# Tuning a nanobody against a (2Fe-2S) ferredoxin domain-containing protein

The starting design is a 125-residue nanobody that sits along a helix, and its neighbouring loops, on a (2Fe-2S) ferredoxin domain-containing protein from Nitrobacteraceae. All structures and outcomes here are computed, and none has been confirmed by experiment.

Target sequence: MPAPHPPRADRPYMTIMPPQSSPTIARPKRPPPVLICGKCLSRIDDGKKLKQALKAELKQRAVADGGKRAKLVTTGCLGICPKRAVVTASAATLGRGEYVLMEDRKDVADAMAALMPEEEA

Starting binder: DVQLVESGGGSVQAGGSLRLSCAASGKTFSELIFGWFRQAPGKEREGVAAGGQGSPVSYYADSVKGRFTVSLDNAENTVYLQMNSLKPEDTALYYCAAVPAYDDSDYMDLSDYYWGQGTQVTVSS

The predicted pose of the binder on its target:
Amino acid sequence: MPAPHPPRADRPYMTIMPPQSSPTIARPKRPPPVLICGKCLSRIDDGKKLKQALKAELKQRAVADGGKRAKLVTTGCLGICPKRAVVTASAATLGRGEYVLMEDRKDVADAMAALMPEEEA
Amino acid sequence: DVQLVESGGGSVQAGGSLRLSCAASGKTFSELIFGWFRQAPGKEREGVAAGGQGSPVSYYADSVKGRFTVSLDNAENTVYLQMNSLKPEDTALYYCAAVPAYDDSDYMDLSDYYWGQGTQVTVSS
């Protein structure tokens, strides 16, 4: 009885069982969306302008990166109820279990750095 | 509706400087985000730098950080790219691009941008 071992490197991929596919998977070229809590936005005085500023920052990042813009998606409650801040998240922050809070437009640049960090070496 | 005209390209030796200009017309300058792109022969067009009226900061490609600076002149409706410490690998056709800062679009790709016709930058060893 041959010893169990990983598929031999010299055999075609076909001897390795093909990936089992349960759901259909889509892989869009656009970056994952950035999320922003709609309830938080409605609670603060300048929520519309804050959302517009974050959207403009996402556009500007996309221009610098060759047009890969993340969509800004307004969500319902994300389970965090800050008193005077707006909750945001991205694939990067959610992968770390983190949320980014912004109090006003001055926080947008720092929030962007956290939401879409530059690639590490 | 937006017309972009680049100028300021030319030939310089490595270590030199050039300043590119992009004159914009056709829409309110203060409502646009501007970007600089470049395309070397045989390569895909790549983003270089971005700045605009709706952003507190400018963004730069890693290959140009510390060497290139974007600035805007609202009075002249002109965007500049100051390029210092130029290297032969900066040789490319440089394009100015623009996109509305404040609109309802959820997605934009490069085909949706307003583009200039480009200005050539050549850096020799």
């Amino acid at each position: 009885m041959p010893a169990p071992h990983p598929p031999r490197a010299d055999r075609p991929y076909m001897t390795i069982m093909p990936p089992q596919s349960s759901p259909t998977i889509a892989r869009p070229k656009r970056p994952p969306p950035v999320l922003i809590c709609g309830k938080c936005l409605s609670r603060i005085d300048d929520g519309k302008k804050l959302k517009q500023a974050l959207k403009a920052e996402l556009k500007q990042r996309a221009v610098a990166d060759g047009g890969k813009r993340a969509k800004l998606v307004t969500t319902g409650c994300l389970g965090i109820c800050p008193k005077r801040a707006v909750v945001t998240a991205s694939a990067a922050t959610l992968g770390r279990g983190e949320y980014v809070l912004m109090e006003d437009r001055k926080d947008v640049a720092d929030a962007m750095a956290a939401l879409m960090p530059e690639e590490e070496a | 509706d937006v017309q972009l005209v680049e100028s300021g390209g030319g030939s310089v030796q490595a270590g030199g400087s050039l300043r590119l200009s992009c004159a914009a017309s056709g829409k309110t300058f203060s409502e646009l985000i501007f970007g600089w792109f470049r395309q070397a022969p045989g390569k895909e067009r790549e983003g270089v730098a971005a700045g605009g009226q709706g952003s507190p900061v400018s963004y730069y490609a890693d290959s140009v950080k510390g060497r290139f600076t974007v600035s805007l002149d609202n009075a002249e409706n002109t965007v500049y790219l100051q390029m210092n410490s130029l290297k032969p690998e900066d040789t490319a056709l440089y394009y100015c691009a623009a996109v509305p800062a404040y609109d309802d679009s959820d997605y934009m790709d490069l085909s949706d941008y307003y583009w200039g016709q480009g200005t050539q930058v050549t850096v020799s060893s």

Numbering is sequential along each chain and follows no antibody scheme. The binder's CDR2 meets target Glu57, Gln60 and Arg61, while Ile33 in CDR1 touches target Lys59 and Gln60. Framework Phe37 covers target Val63, and the acidic CDR3 reaches target Arg30, Lys55, Lys59 and Arg69. Each round mutates the baseline, meaning the best binder so far.

## Round 1: Tyr107Asp

Problem: In CDR3, Tyr107 rests against target Arg30. Is Tyr107Asp deleterious to binding?

Solution: No, it is predicted to be advantageous and becomes the baseline. Asp107 forms a salt bridge with Arg30, and binder Asp104 replaces Asp106 as the partner of target Lys55. Either the new charge or the removal of a bulky ring could explain the gain.

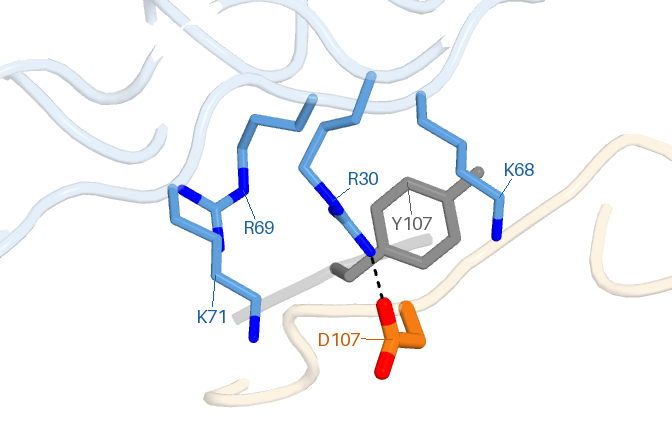
Tyr107Asp, with the old side chain gray, the new one orange, and target Arg30, Lys68, Arg69 and Lys71 blue. These views use one predicted model apiece and draw its polar contacts as dashes; some don't hold up in repeat predictions, and the text doesn't count them.

## Round 2: Ile33Asn

Problem: Ile33 in CDR1 lies against target Lys59, Gln60 and Val63. Would Ile33Asn disrupt binding?

Solution: Yes, predicted binding is severely disrupted, so the baseline stands. The binder can no longer be placed reliably. A polar amide probably cannot replace isoleucine's nonpolar fit against the helix.

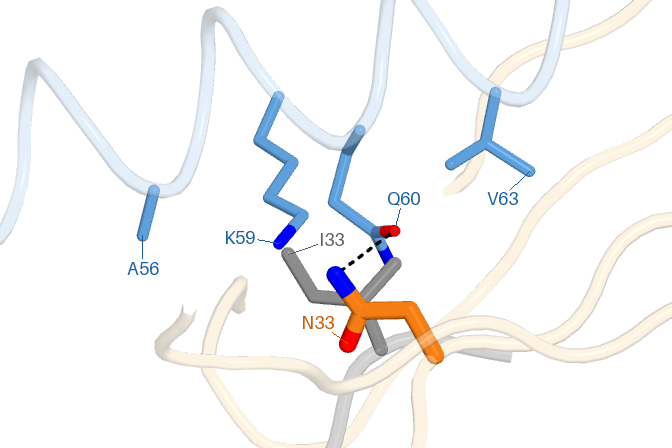
Ile33Asn beside target Ala56, Lys59, Gln60 and Val63.

## Round 3: Tyr113Pro

Problem: Tyr113 in CDR3 leans on target Val63. What's the verdict on Tyr113Pro?

Solution: Unfavourable, with far weaker predicted binding, so Tyr113 stays. No dependable bound arrangement emerges. Proline removes the aromatic surface and may also distort the loop's base.

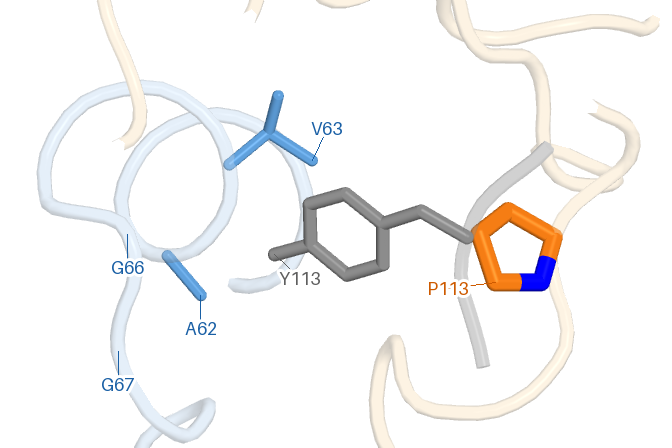
Tyr113Pro beside target Ala62, Val63, Gly66 and Gly67.

## Round 4: Ser55Gln

Problem: Ser55 in CDR2 hydrogen-bonds to target Glu57. Does Ser55Gln weaken or strengthen the association?

Solution: It is predicted to do neither, and the baseline keeps serine. Gln55 trades the hydrogen bond for contact with target Gln60, while binder Pro56 and Val57 settle against Glu57. These gains may offset the loss.

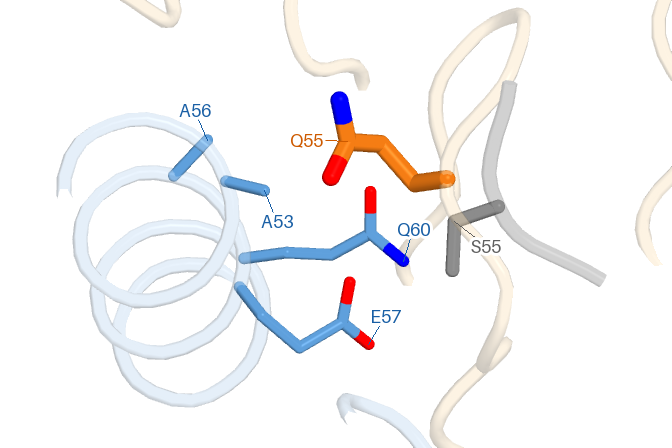
Ser55Gln with target Ala53, Ala56, Glu57 and Gln60.

## Round 5: Gly52Asn

Problem: Gly52 in CDR2 makes a backbone hydrogen bond to target Gln60. Does the Gly52Asn variant still hold on as well?

Solution: Yes, and far better in the prediction, making it the baseline. Asn52 lies against Gln60. Binder Pro56 and Tyr59 reach target Ala109 and Met112 respectively, and binder Tyr60 gains a backbone hydrogen bond to target Arg61, although binder Asp104 loses its salt bridge. A side chain here may fill space and steady CDR2.

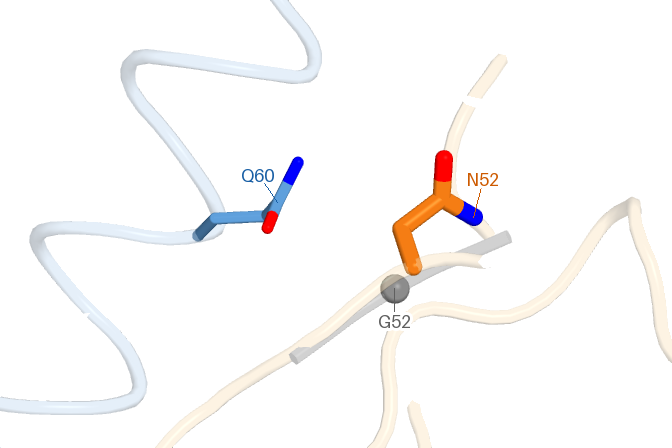
Gly52Asn beside target Gln60.

## Round 6: Ser55Ala

Problem: Binder Ser55 still hydrogen-bonds to target Glu57. Would ordering Ser55Ala give you a better binder?

Solution: No, a worse one is predicted, and Ser55 remains. Ala55 only grazes target Glu57 and Gln60, and binder Val57 leaves target Ala109. Unlike glutamine, alanine seems to offer nothing in exchange for the lost bond.

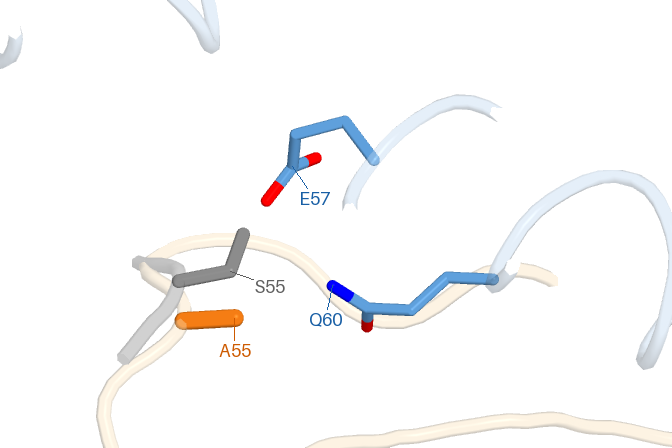
Ser55Ala with target Glu57 and Gln60.

## Round 7: Tyr59Val

Problem: Tyr59 in CDR2 hydrogen-bonds to target Glu57 and spreads across it, Gln60, Arg61 and Met112. Is Tyr59Val deleterious?

Solution: Yes, it is predicted to be highly deleterious and is dropped. Val59 touches target Gln60, Arg61 and Ala64 but misses Glu57 and Met112. Valine likely lacks both the reach and the hydroxyl that suit this spot.

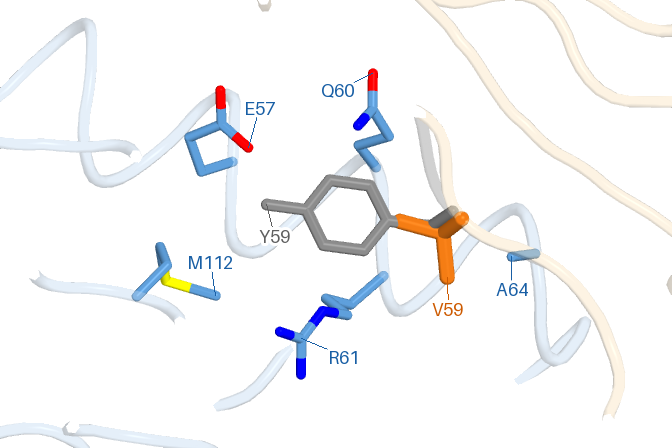
Tyr59Val among target Glu57, Gln60, Arg61, Ala64 and Met112.

## Round 8: Ser105Thr

Problem: Ser105 in CDR3 only brushes target Lys55 and Arg69. Would Ser105Thr disrupt binding?

Solution: No, modelled binding looks undisturbed, and the baseline is unchanged. Thr105 skims the same residues and target Lys59, so its extra methyl group probably has little to grip.

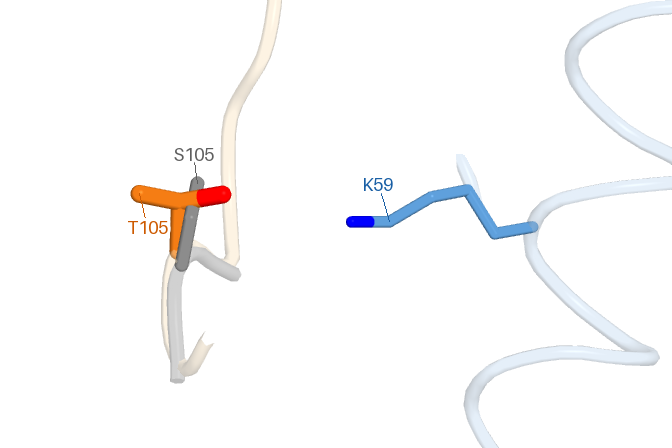
Ser105Thr near target Lys59.

## Round 9: Phe34Met

Problem: Phe34 in CDR1 has marginal contact with target Val63. What's the verdict on Phe34Met?

Solution: Neutral. Predicted binding is unchanged, and Phe34 stays. Met34 makes no lasting target contact. This side chain may mainly support the nanobody's fold, a job another hydrophobic residue can do.

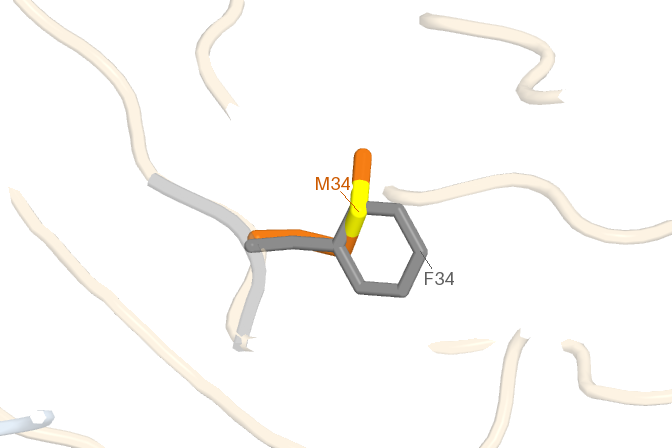
Phe34Met, with no target residue close enough to draw.

## Round 10: Asn52Phe

Problem: Asn52 in CDR2 rests on target Gln60. Does Asn52Phe weaken or strengthen the association?

Solution: It strengthens the predicted association and joins the baseline. Phe52 also rests on Gln60, and binder Ala50 gains a backbone hydrogen bond to that residue. Since both asparagine and phenylalanine improve on glycine, covering Gln60 seems to matter more than polarity.

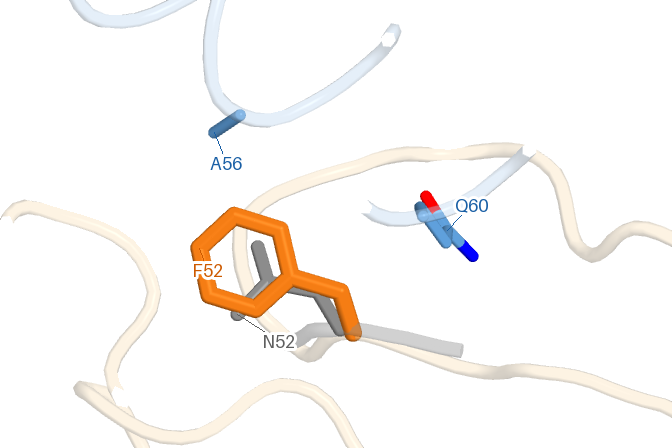
Asn52Phe beside target Ala56 and Gln60.

## Round 11: Ala101Thr

Problem: Ala101 in CDR3 lightly touches target Ala56 and Lys59. Does the Ala101Thr variant hold on as well as before?

Solution: No, it is expected to hold less well and is set aside. Thr101 touches just as lightly, but binder Tyr102 leaves Ala56, and binder Asp103 swaps its salt bridge with Lys59 for a backbone hydrogen bond. The branched side chain may nudge the loop out of position.

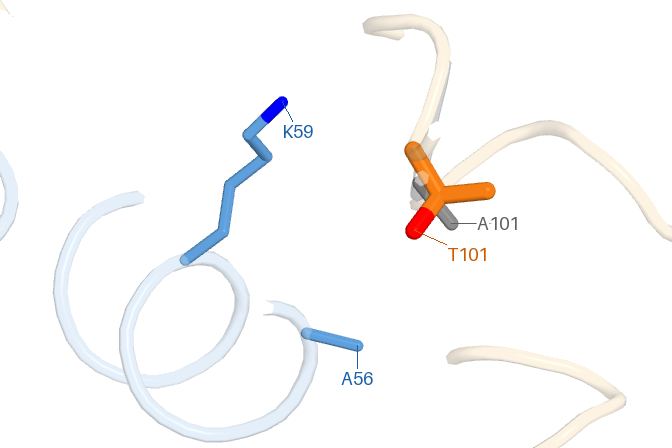
Ala101Thr with target Ala56 and Lys59.

## Round 12: Asp106Gly

Problem: In this baseline, Asp106 in CDR3 forms salt bridges with target Lys55 and Arg69 and a backbone hydrogen bond to target Arg30. Would ordering Asp106Gly give you a better binder?

Solution: No, an equivalent one is predicted, so Asp106 stays. Gly106 has no persistent contact, while binder Asp107 gains a salt bridge with target Lys71. That may compensate, or these charge pairs may contribute little.

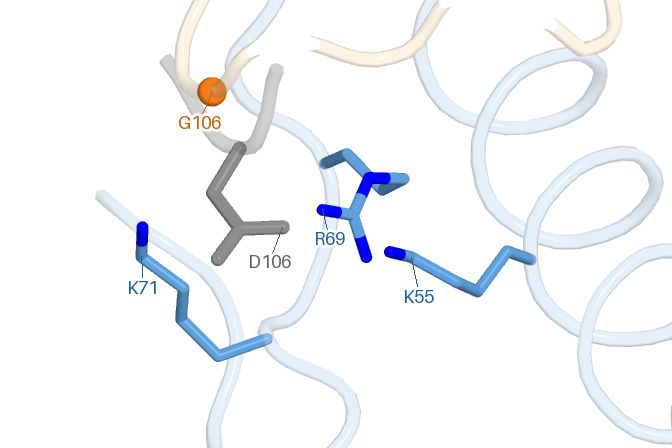
Asp106Gly near target Lys55, Arg69 and Lys71.

## Round 13: Asp107Asn

Problem: Asp107 in CDR3 forms a salt bridge with target Arg30. Is Asp107Asn deleterious?

Solution: No, it is computed to be neutral, and the baseline keeps aspartate. Asn107 has no stable target contact. The bridge therefore looks dispensable, suggesting that round 1 owes more to removing tyrosine than to adding charge.

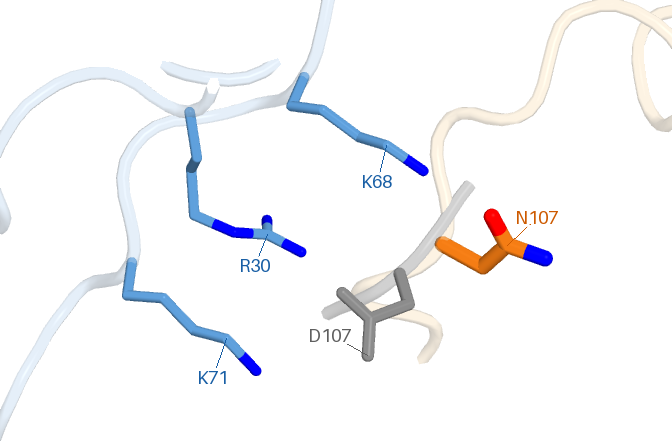
Asp107Asn near target Arg30, Lys68 and Lys71.

## Round 14: Ser55Ala

Problem: With Phe52 now in the binder, Ser55 retains its hydrogen bond to target Glu57. Would Ser55Ala disrupt binding in this setting?

Solution: Yes, predicted binding weakens, and serine is kept. Ala55 scarcely meets the target, binder Val57 again leaves target Ala109, and binder Ala50 loses its bond to target Gln60. The repeat suggests that this position needs a side chain that engages the helix.

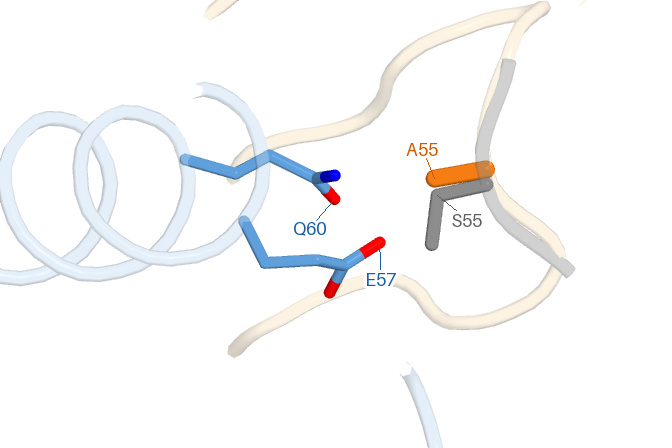
Ser55Ala beside target Glu57 and Gln60.

## Round 15: Gly35Gln

Problem: Gly35 in CDR1 just grazes target Val63. What's the verdict on Gly35Gln?

Solution: Unfavourable, with much weaker predicted binding, so glycine stays. Gln35 hydrogen-bonds to the backbone of target Lys59, but binder Ile33 and Phe37 both lose Val63, and Phe37 also loses target Gly66. The added bulk probably wedges a nonpolar patch apart, at a cost that new hydrogen bonds cannot repay.

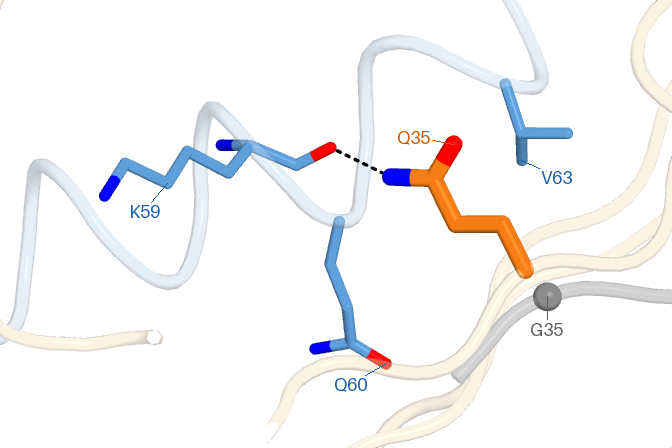
Gly35Gln with target Lys59, Gln60 and Val63.

## Round 16: Leu110Ile

Problem: Leu110 in CDR3 skims target Gly66. Does Leu110Ile weaken or strengthen the association?

Solution: Neither, by prediction, and the baseline stands. Ile110 skims Gly66 too, and binder Asp107 gains a salt bridge with target Lys71. So light a contact probably cannot distinguish the two isomers.

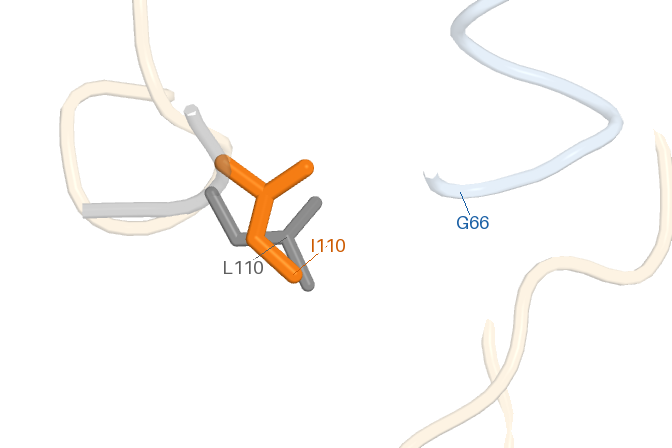
Leu110Ile near target Gly66.

## Round 17: Ser105Glu

Problem: Ser105 in CDR3 now brushes only target Arg69. Does the Ser105Glu variant still hold on as well?

Solution: Yes, just as well in the prediction, leaving the baseline unchanged. Glu105 hardly reaches Arg69 and forms no salt bridge. Like threonine, it seems too peripheral to matter.

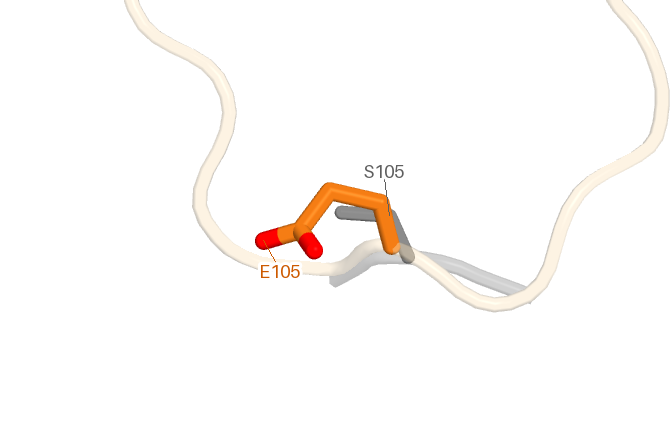
Ser105Glu, with no target residue close enough to draw.

## Round 18: Phe34Glu

Problem: Phe34 in CDR1 still has only faint contact with target Val63. Would ordering Phe34Glu give you a better binder?

Solution: No, a far worse one is predicted, and it is discarded. Glu34 finds no steady partner on the target, and binder Val57 and Tyr59 lose target Ala109 and Met112 respectively. Since methionine is tolerated, the likely fault is a charge in the nanobody's hydrophobic interior.

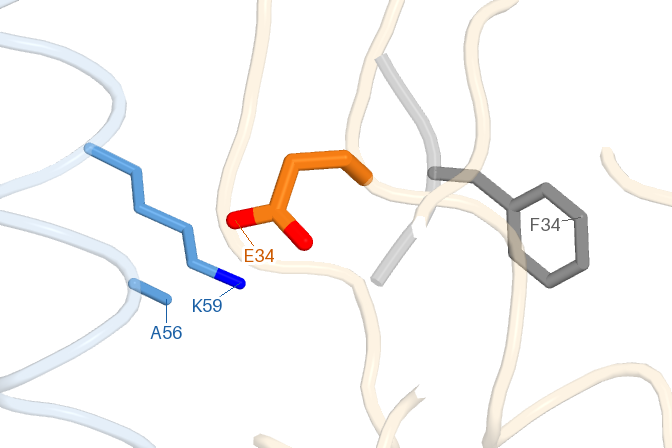
Phe34Glu, with the old binder laid onto the new pose, near target Ala56 and Lys59.

## The resulting design: Gly52Phe/Tyr107Asp

The best design overall is the baseline from round 10, which carries Gly52Phe/Tyr107Asp. It is predicted to bind far better than the start, with a confidently modelled interface.

Final binder: DVQLVESGGGSVQAGGSLRLSCAASGKTFSELIFGWFRQAPGKEREGVAAGFQGSPVSYYADSVKGRFTVSLDNAENTVYLQMNSLKPEDTALYYCAAVPAYDDSDDMDLSDYYWGQGTQVTVSS

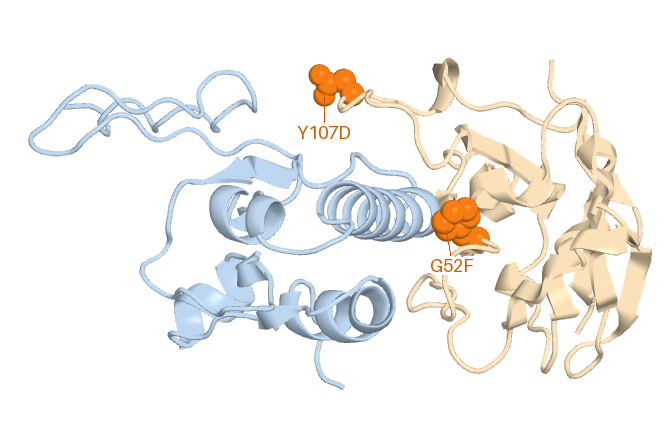
The whole final complex, with the target pale blue, the binder pale orange and the Gly52Phe/Tyr107Asp side chains as orange spheres.

## What this target wants from a binder

The predictions favour a close fit along the target helix from Glu57 to Ala64. In the binder's CDR2, that means a side chain at 52 covering target Gln60, with phenylalanine the best tried, and a polar residue such as serine or glutamine at 55. Tyrosine at 59 supplies the reach to span target Glu57 and Met112.

They also favour keeping binder Ile33, Phe37 and Tyr113 as a hydrophobic cluster around target Val63, supported by small residues at binder positions 35 and 101 and a hydrophobic one at 34. Near the target's basic loops, a small polar residue at binder position 107 appears preferable to tyrosine. The individual charges at 106 and 107 look optional, and 105 and 110 tolerate the mutations tried.

The binder changes to avoid, by these predictions, are a polar residue at 33, charge at 34, added bulk at 35 or 101, trimming 55 or 59, and proline at 113.